# Side-chain replacements in a minibinder against an HxlR-type domain

The target was the HTH hxlR-type domain-containing protein from Paenibacillus.

Target sequence: MLTSDTEKLFTAYRIIGTKWIIHILCTLSQGPKKFSEIYGCVPSISEAILSKRLKDLQNDNLVNRTGLTHSIQNMYELTPKGAALAAFIPCLMDWFTENMN

Starting binder sequence: SESQRALYRLLRLAERQYERKAKAGKLSESTRRRIRRLLRMGRELIDEGSDKNEEAVYVIIAFIFKMTLDDDKVESLREFLEEEEEEEQ

Here is the predicted structure of the unmutated complex.
Amino acid sequence: MLTSDTEKLFTAYRIIGTKWIIHILCTLSQGPKKFSEIYGCVPSISEAILSKRLKDLQNDNLVNRTGLTHSIQNMYELTPKGAALAAFIPCLMDWFTENMN
Amino acid sequence: SESQRALYRLLRLAERQYERKAKAGKLSESTRRRIRRLLRMGRELIDEGSDKNEEAVYVIIAFIFKMTLDDDKVESLREFLEEEEEEEQ
């Protein structure tokens, strides 16, 4: 069962179990942001954890870093895959909250 | 549809894992109630057949596996799915 359906399940599996990943994706759905801007928008996250989460998201092809080596700024943005998932996750979380309460 | 069949298959695998853990006495009453609700919600969403529901069902299935697998690593889920495929053959 190694299909595109299984890949979607693995992505969901990783995302729902990791604190702040959903917040990071929702933050980036507003547009590209610098590290400091993401850090300011995600409550209670440390810089070390944010750095790790962003790297994990890059490895999962959900986030790109658009900075140049030694560039003026490092911007993070959603990939097309990341954008599609991020647009769906907030709607899904609202639905779960309404139906689970 | 082909998508609905894939989602039903994955939901059934999650249900089977839940049943194994429940039978073994490994799940609290609260967890069993939550999983039963998630299974019902997942089936209802698949039955509706809306493309919007597909991602919601994947998240539901993922929640059930998070509650029933011994660790939360993606590799453990991958191994579980591969083992289930072999047993079905």
């Amino acid at each position: 069962m190694l299909t595109s359906d299984t890949e979607k399940l693995f992505t969901a599996y990783r995302i729902i179990g990791t604190k702040w990943i959903i917040h990071i994706l929702c933050t980036l759905s507003q547009g590209p942001k610098k590290f400091s801007e993401i850090y300011g928008c995600v409550p209670s996250i440390s810089e070390a954890i944010l750095s790790k989460r962003l790297k994990d998201l890059q490895n999962d092809n959900l986030v790109n870093r658009t900075g140049l080596t030694h560039s003026i700024q490092n911007m993070y943005e959603l990939t097309p895959k990341g954008a599609a998932l991020a647009a769906f996750i907030p709607c899904l979380m609202d639905w779960f909250t309404e139906n689970m309460n | 549809s082909e998508s609905q069949r894939a989602l039903y298959r994955l939901l059934r695998l999650a249900e089977r894992q839940y049943e194994r853990k429940a039978k073994a006495g490994k799940l609290s009453e609260s967890t069993r109630r939550r999983i039963r609700r998630l299974l019902r919600m997942g089936r209802e969403l698949i039955d509706e057949g809306s493309d919007k529901n597909e991602e919601a069902v994947y998240v539901i299935i993922a929640f059930i596996f998070k509650m029933t697998l011994d660790d939360d690593k993606v590799e453990s889920l991958r191994e579980f799915l591969e083992e289930e495929e072999e047993e079905e053959q």

All structures and binding outcomes here are model predictions, and experiments might show otherwise.

## The third helix and its neighbours

The predicted binding outcome for L10M+E54Q+A62F, against the starting design, was a large loss. In the binder's first helix, L10 had touched target D5. In the third, E54 had formed a salt bridge with target K8, and A62 had sat against target A12, Y13 and I16. The mutant could not be placed reliably. A phenylalanine may have overcrowded the alanine's site, but no replacement was tested alone.

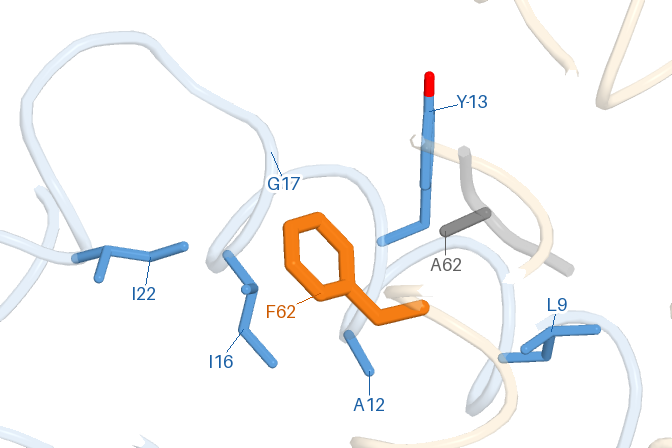
A62F near target A12, Y13 and I16, with the old side chain gray, the new one orange and target residues blue. Dashes in these pictures mark polar contacts in a single prediction; the text follows the consensus of the predictions, so the two can differ.

In the E55K mutant, predicted recognition of the target was poorer than in the running best, still the starting design. Binder E55, on the third helix, had lain against target F88. With lysine the pose was uncertain, so contacts could not explain the loss, although a positive charge may suit this largely nonpolar area badly.

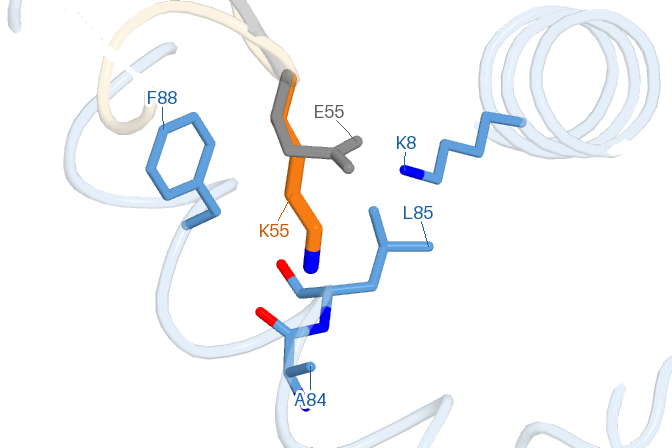
E55K, laid onto the earlier pose, with target K8, A84, L85 and F88.

With L13F+F63Y, the binder was predicted to perform like the running best. Position 13, in its first helix, stayed clear of the target. On the third helix, Y63 kept the contacts of F63 with target I16 and F96 and added L92, suggesting room for a hydroxyl but no need for one.

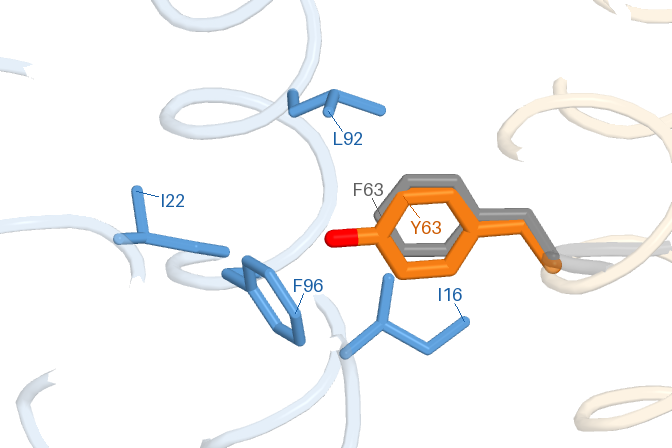
F63Y with target I16, L92 and F96, the old binder laid onto the new pose.

With E55F+V74E applied, predicted binding was enhanced, and this mutant became the running best. Binder F55 left target F88 for a pocket lined by T11, A12, I15, L62, K81 and L85, where a ring could plausibly bury more nonpolar surface than glutamate. On the binder's fourth helix, E74 retained the valine's contacts with target F10 and R14 and added a salt bridge to R14. This mutant alone could not apportion the gain.

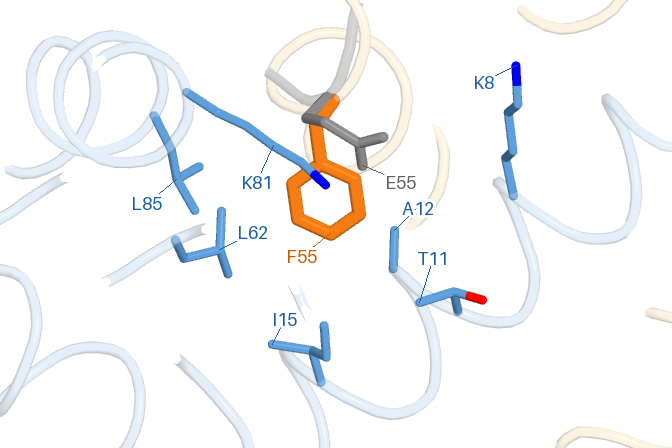
E55F with target T11, A12, I15, L62, K81 and L85, the old binder laid onto the new pose.

## The flanking helices

The computed binding outcome for R34F+K52V+L77M, compared with the running best, was a wash. On the binder's second helix, R34 had touched target W95, and F34 also reached C91 and L92. Third-helix position 52 moved from target A84 to P80, while fourth-helix M77 met target L9, F10 and Y13 as leucine had. The extra nonpolar contact brought no net benefit in this combination.

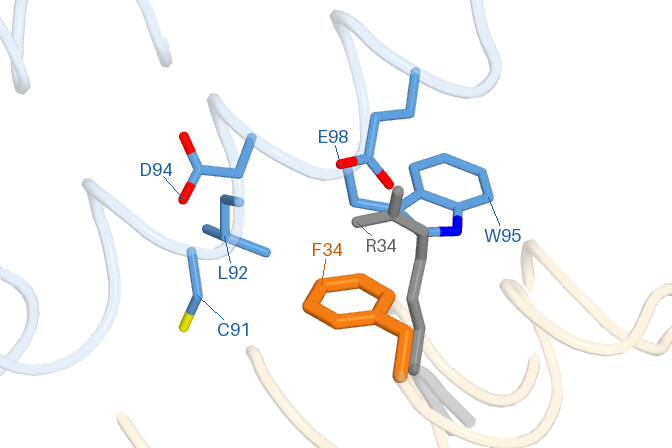
R34F with target C91, L92 and W95.

In the E74A+E85P mutant, predicted recognition matched that of the running best. Both positions lay in the binder's fourth helix. A74 gave up the salt bridge to target R14 and only grazed F10 and Y13, while P85 lost the glutamate's faint contact with the target's N-terminus. The bridge therefore appeared dispensable.

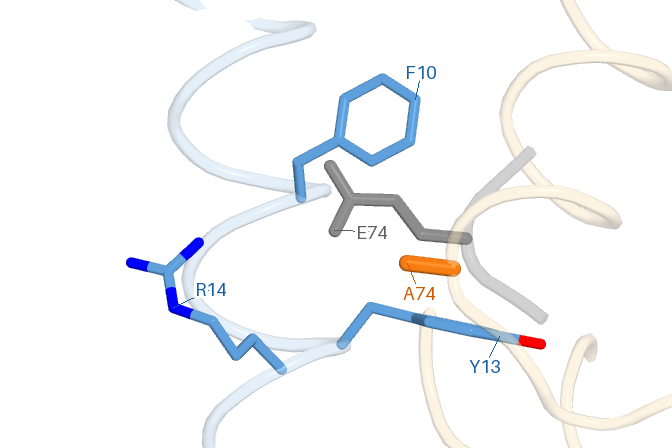
E74A with target F10, Y13 and R14.

With R34Y+E54D+E74I, the binder was expected to perform on a par with the running best. Y34 lay against target D94 and W95 and hydrogen-bonded to E98. The shorter D54 lost both the salt bridge to target K8 and an unfavorable closeness to D5, and I74 traded target R14 for Y13. These changes may have offset one another, or each may have mattered little.

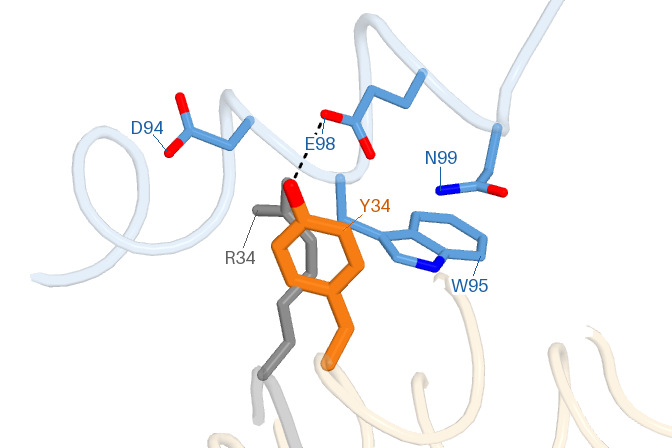
R34Y with target D94, W95 and E98.

With A6M+R9D applied to the first helix, modelled binding was maintained. Binder M6 touched target D5 as alanine had, and position 9 made no lasting contact with either charge. This helix seemed peripheral to recognition.

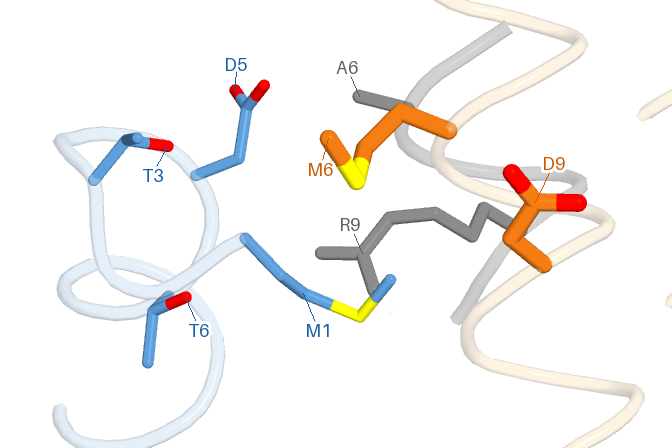
A6M and R9D with target M1, T3, D5 and T6.

## The third and fourth helices

The predicted binding outcome for F65K+E82D, relative to the running best, was a loss. Third-helix F65 had rested on target L9, whereas K65 only brushed Y13. The pose shifted, and binder E74 lost its nonpolar contacts with target F10 and R14. Fourth-helix position 82 was out of contact before and after, making the lost ring the likelier, though unproven, cause.

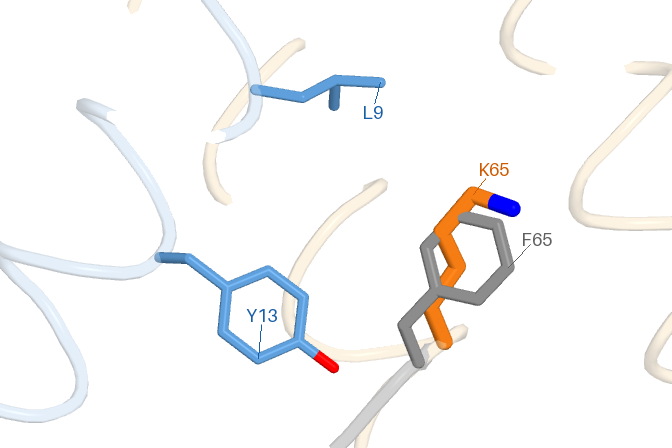
F65K with target L9 and Y13.

In the E74I mutant, computed recognition equalled that of the running best. The isoleucine lay against target F10 and Y13 and gave up the salt bridge to R14. Nonpolar contact apparently served as well as charge pairing here.

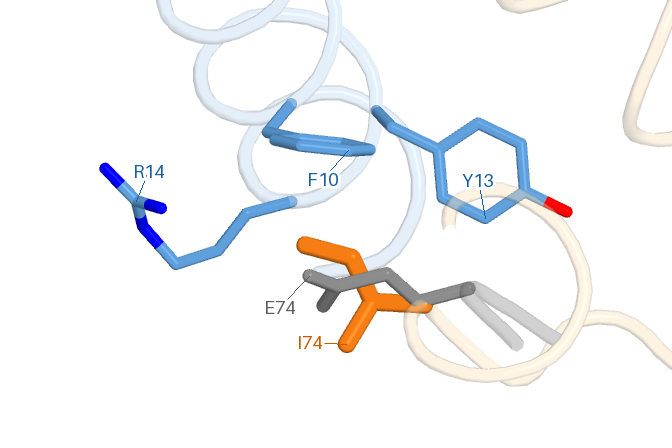
E74I with target F10, Y13 and R14.

With F55G, the binder was predicted to underperform the running best. Glycine vacated the pocket around target I15, L62 and L85 and made only glancing contact with F88 and L92. This single replacement supported a role for F55 in the earlier gain, although glycine may also have weakened the binder's third helix.

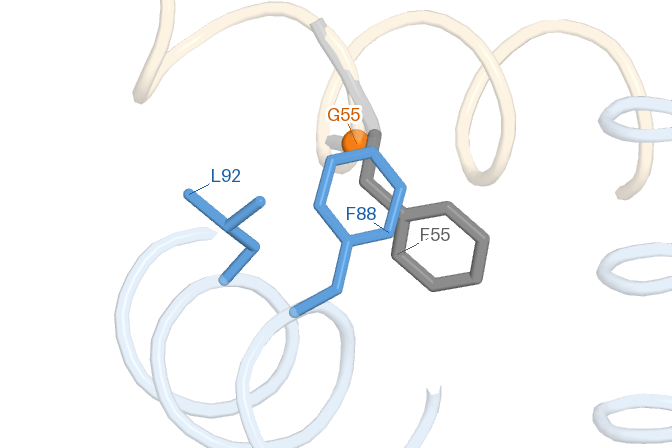
F55G with target F88 and L92, the old binder laid onto the new pose.

## The second and third helices

With R34L applied, predicted binding was enhanced, and the mutant became the running best. Leucine kept the arginine's contact with target W95 and added C91. Binder T31 gained a hydrogen bond to target W95, while binder A56 and V59 gained contacts with target A84 and F88, respectively. A compact nonpolar side chain may have let the helices settle better. The larger F34 and Y34 had given no gain, but each had come with other replacements.

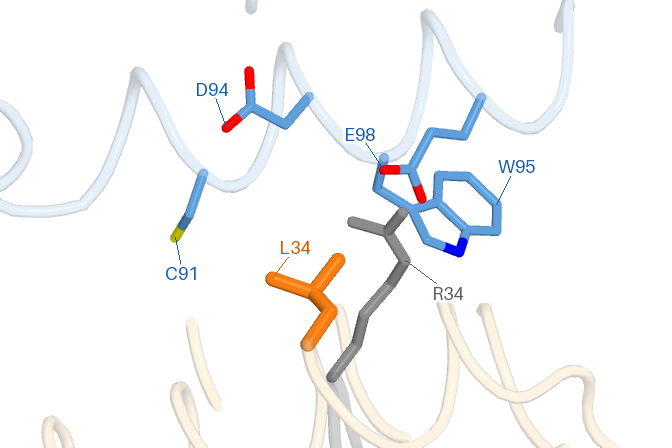
R34L with target C91, D94, W95 and E98.

The modelled binding outcome for K66L, measured against the new running best, was neutral. Third-helix K66 had lain along target Y13 and I16, and leucine kept Y13 while exchanging I16 for F96. The lysine's charge seemed unnecessary.

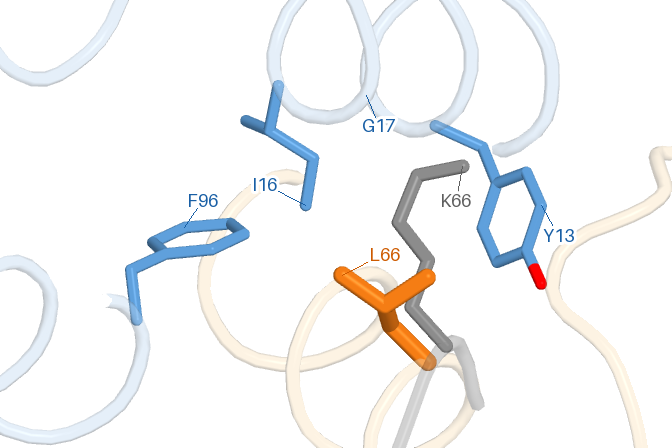
K66L with target Y13, I16 and F96.

In the K66R mutant, predicted recognition was level with that of the running best. Arginine preserved the contacts with target Y13 and I16 and hydrogen-bonded to the Y13 backbone. The bond brought no evident advantage, perhaps because water could satisfy the same groups.

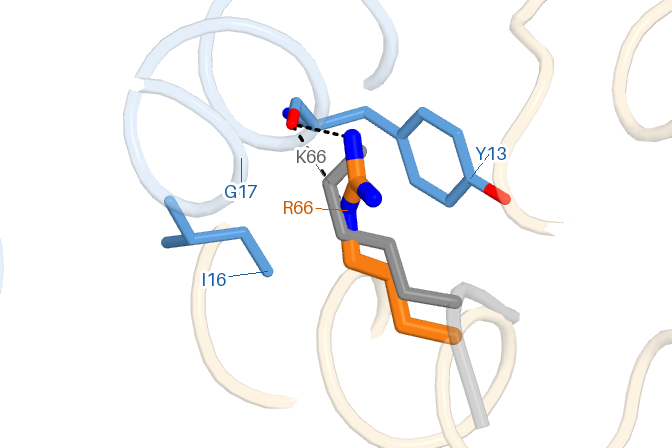
K66R with target Y13, I16 and G17.

With S30P+Y58I+K66R, the binder was expected to fall short of the running best. Second-helix P30 lost the serine's marginal contact with target E98. Third-helix I58 still met target K8 and L9 but lacked the tyrosine's hydrogen bond to D5, and binder F55 lost touch with target A12 and I15. R66 made the same contacts as when it was neutral alone, so the loss probably arose from S30P, Y58I or both.

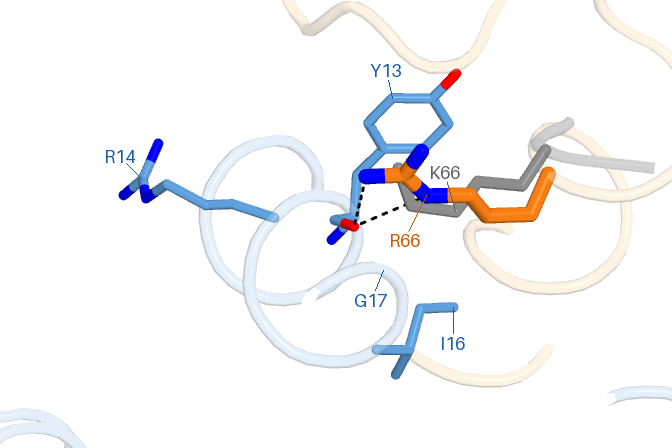
K66R with target Y13, R14, I16 and G17.

With A56R+F65L+M67Y applied to the third helix, predicted binding was greatly reduced. A56 had fitted against target A84 and F88, whereas R56 touched only F88. L65 barely reached target L9 and Y13, and Y67 lost the methionine's contact with target W95. A bulky charge at a snug site and thinner nonpolar contact were both plausible causes, but they were not separated.

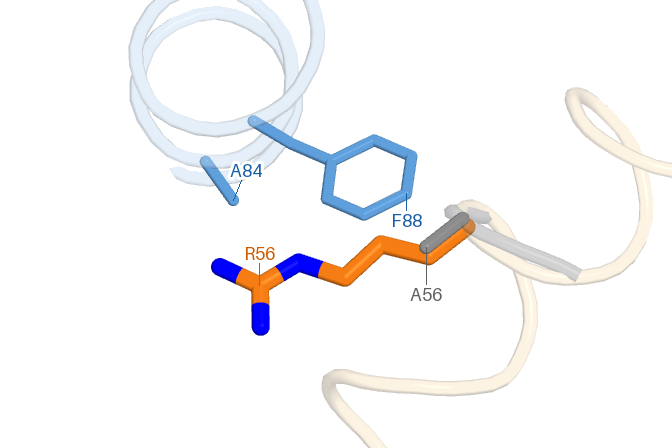
A56R with target A84 and F88, the old binder laid onto the new pose.

## The second and fourth helices

The predicted binding outcome for M41I+K73Q+E74M, compared with the running best, was a gain, and these replacements were kept. Second-helix I41 met target F88 as methionine had, and fourth-helix Q73 dropped the lysine's slight contact with target Y13. M74 lay against target F10 and Y13 without the R14 salt bridge. Elsewhere, binder K52, E54 and E82 gained contacts with target P80, K8 and T6, respectively. Isoleucine had made similar contacts at position 74 without benefit, so the local changes did not clearly explain the gain.

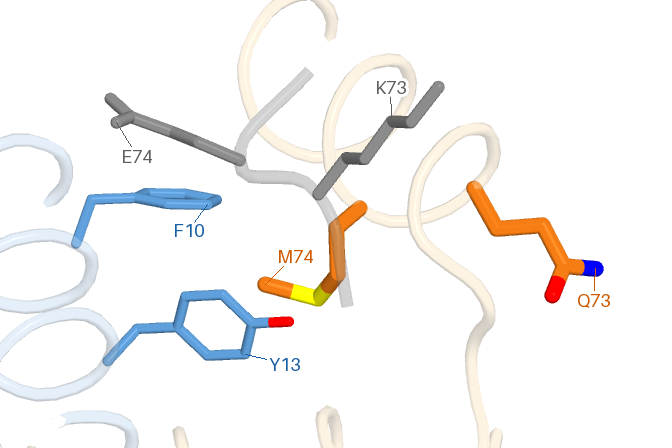
E74M and K73Q with target F10 and Y13, the old binder laid onto the new pose.

## The resulting interface

The best design overall carried R34L+M41I+E55F+K73Q+E74M. It was predicted to bind far better than the starting design, with a confidently modelled interface.

Final binder sequence: SESQRALYRLLRLAERQYERKAKAGKLSESTRRLIRRLLRIGRELIDEGSDKNEFAVYVIIAFIFKMTLDDDQMESLREFLEEEEEEEQ

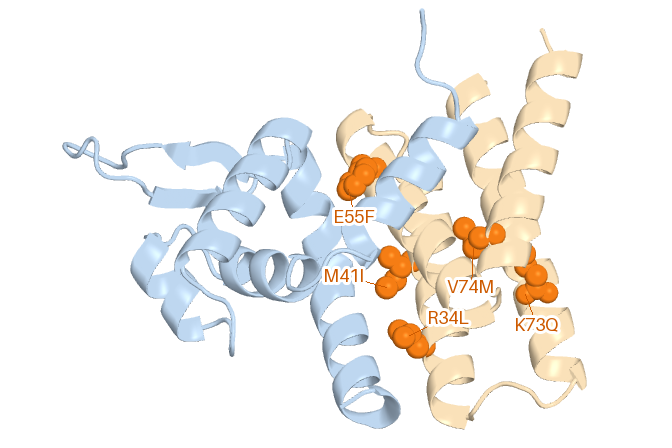
The final complex, with the target pale blue, the binder pale orange and side chains that differ from the start as orange spheres.

The predictions favored a largely nonpolar interface carried by the binder's third helix. The clearest preferences were phenylalanine at binder position 55, in the pocket of target A12, I15, L62, K81 and L85, and leucine at 34, against target C91 and W95. Binder I41, V59, I60 and an aromatic residue at 63 covered the hydrophobic surface of target I16, F88, L92 and F96.

On evidence from combined replacements only, the predictions also favored keeping binder A56 and A62 small, Y58 beside target D5, F65 on target L9 and M67 on target W95. Binder positions 66 and 74 accepted charged or nonpolar side chains, and neither the salt bridge to target R14 nor the hydrogen bond to the target Y13 backbone appeared necessary. The changes to avoid were lysine or glycine at 55 and, more tentatively, bulk at 56 or 62 and removal of the rings at 58 or 65.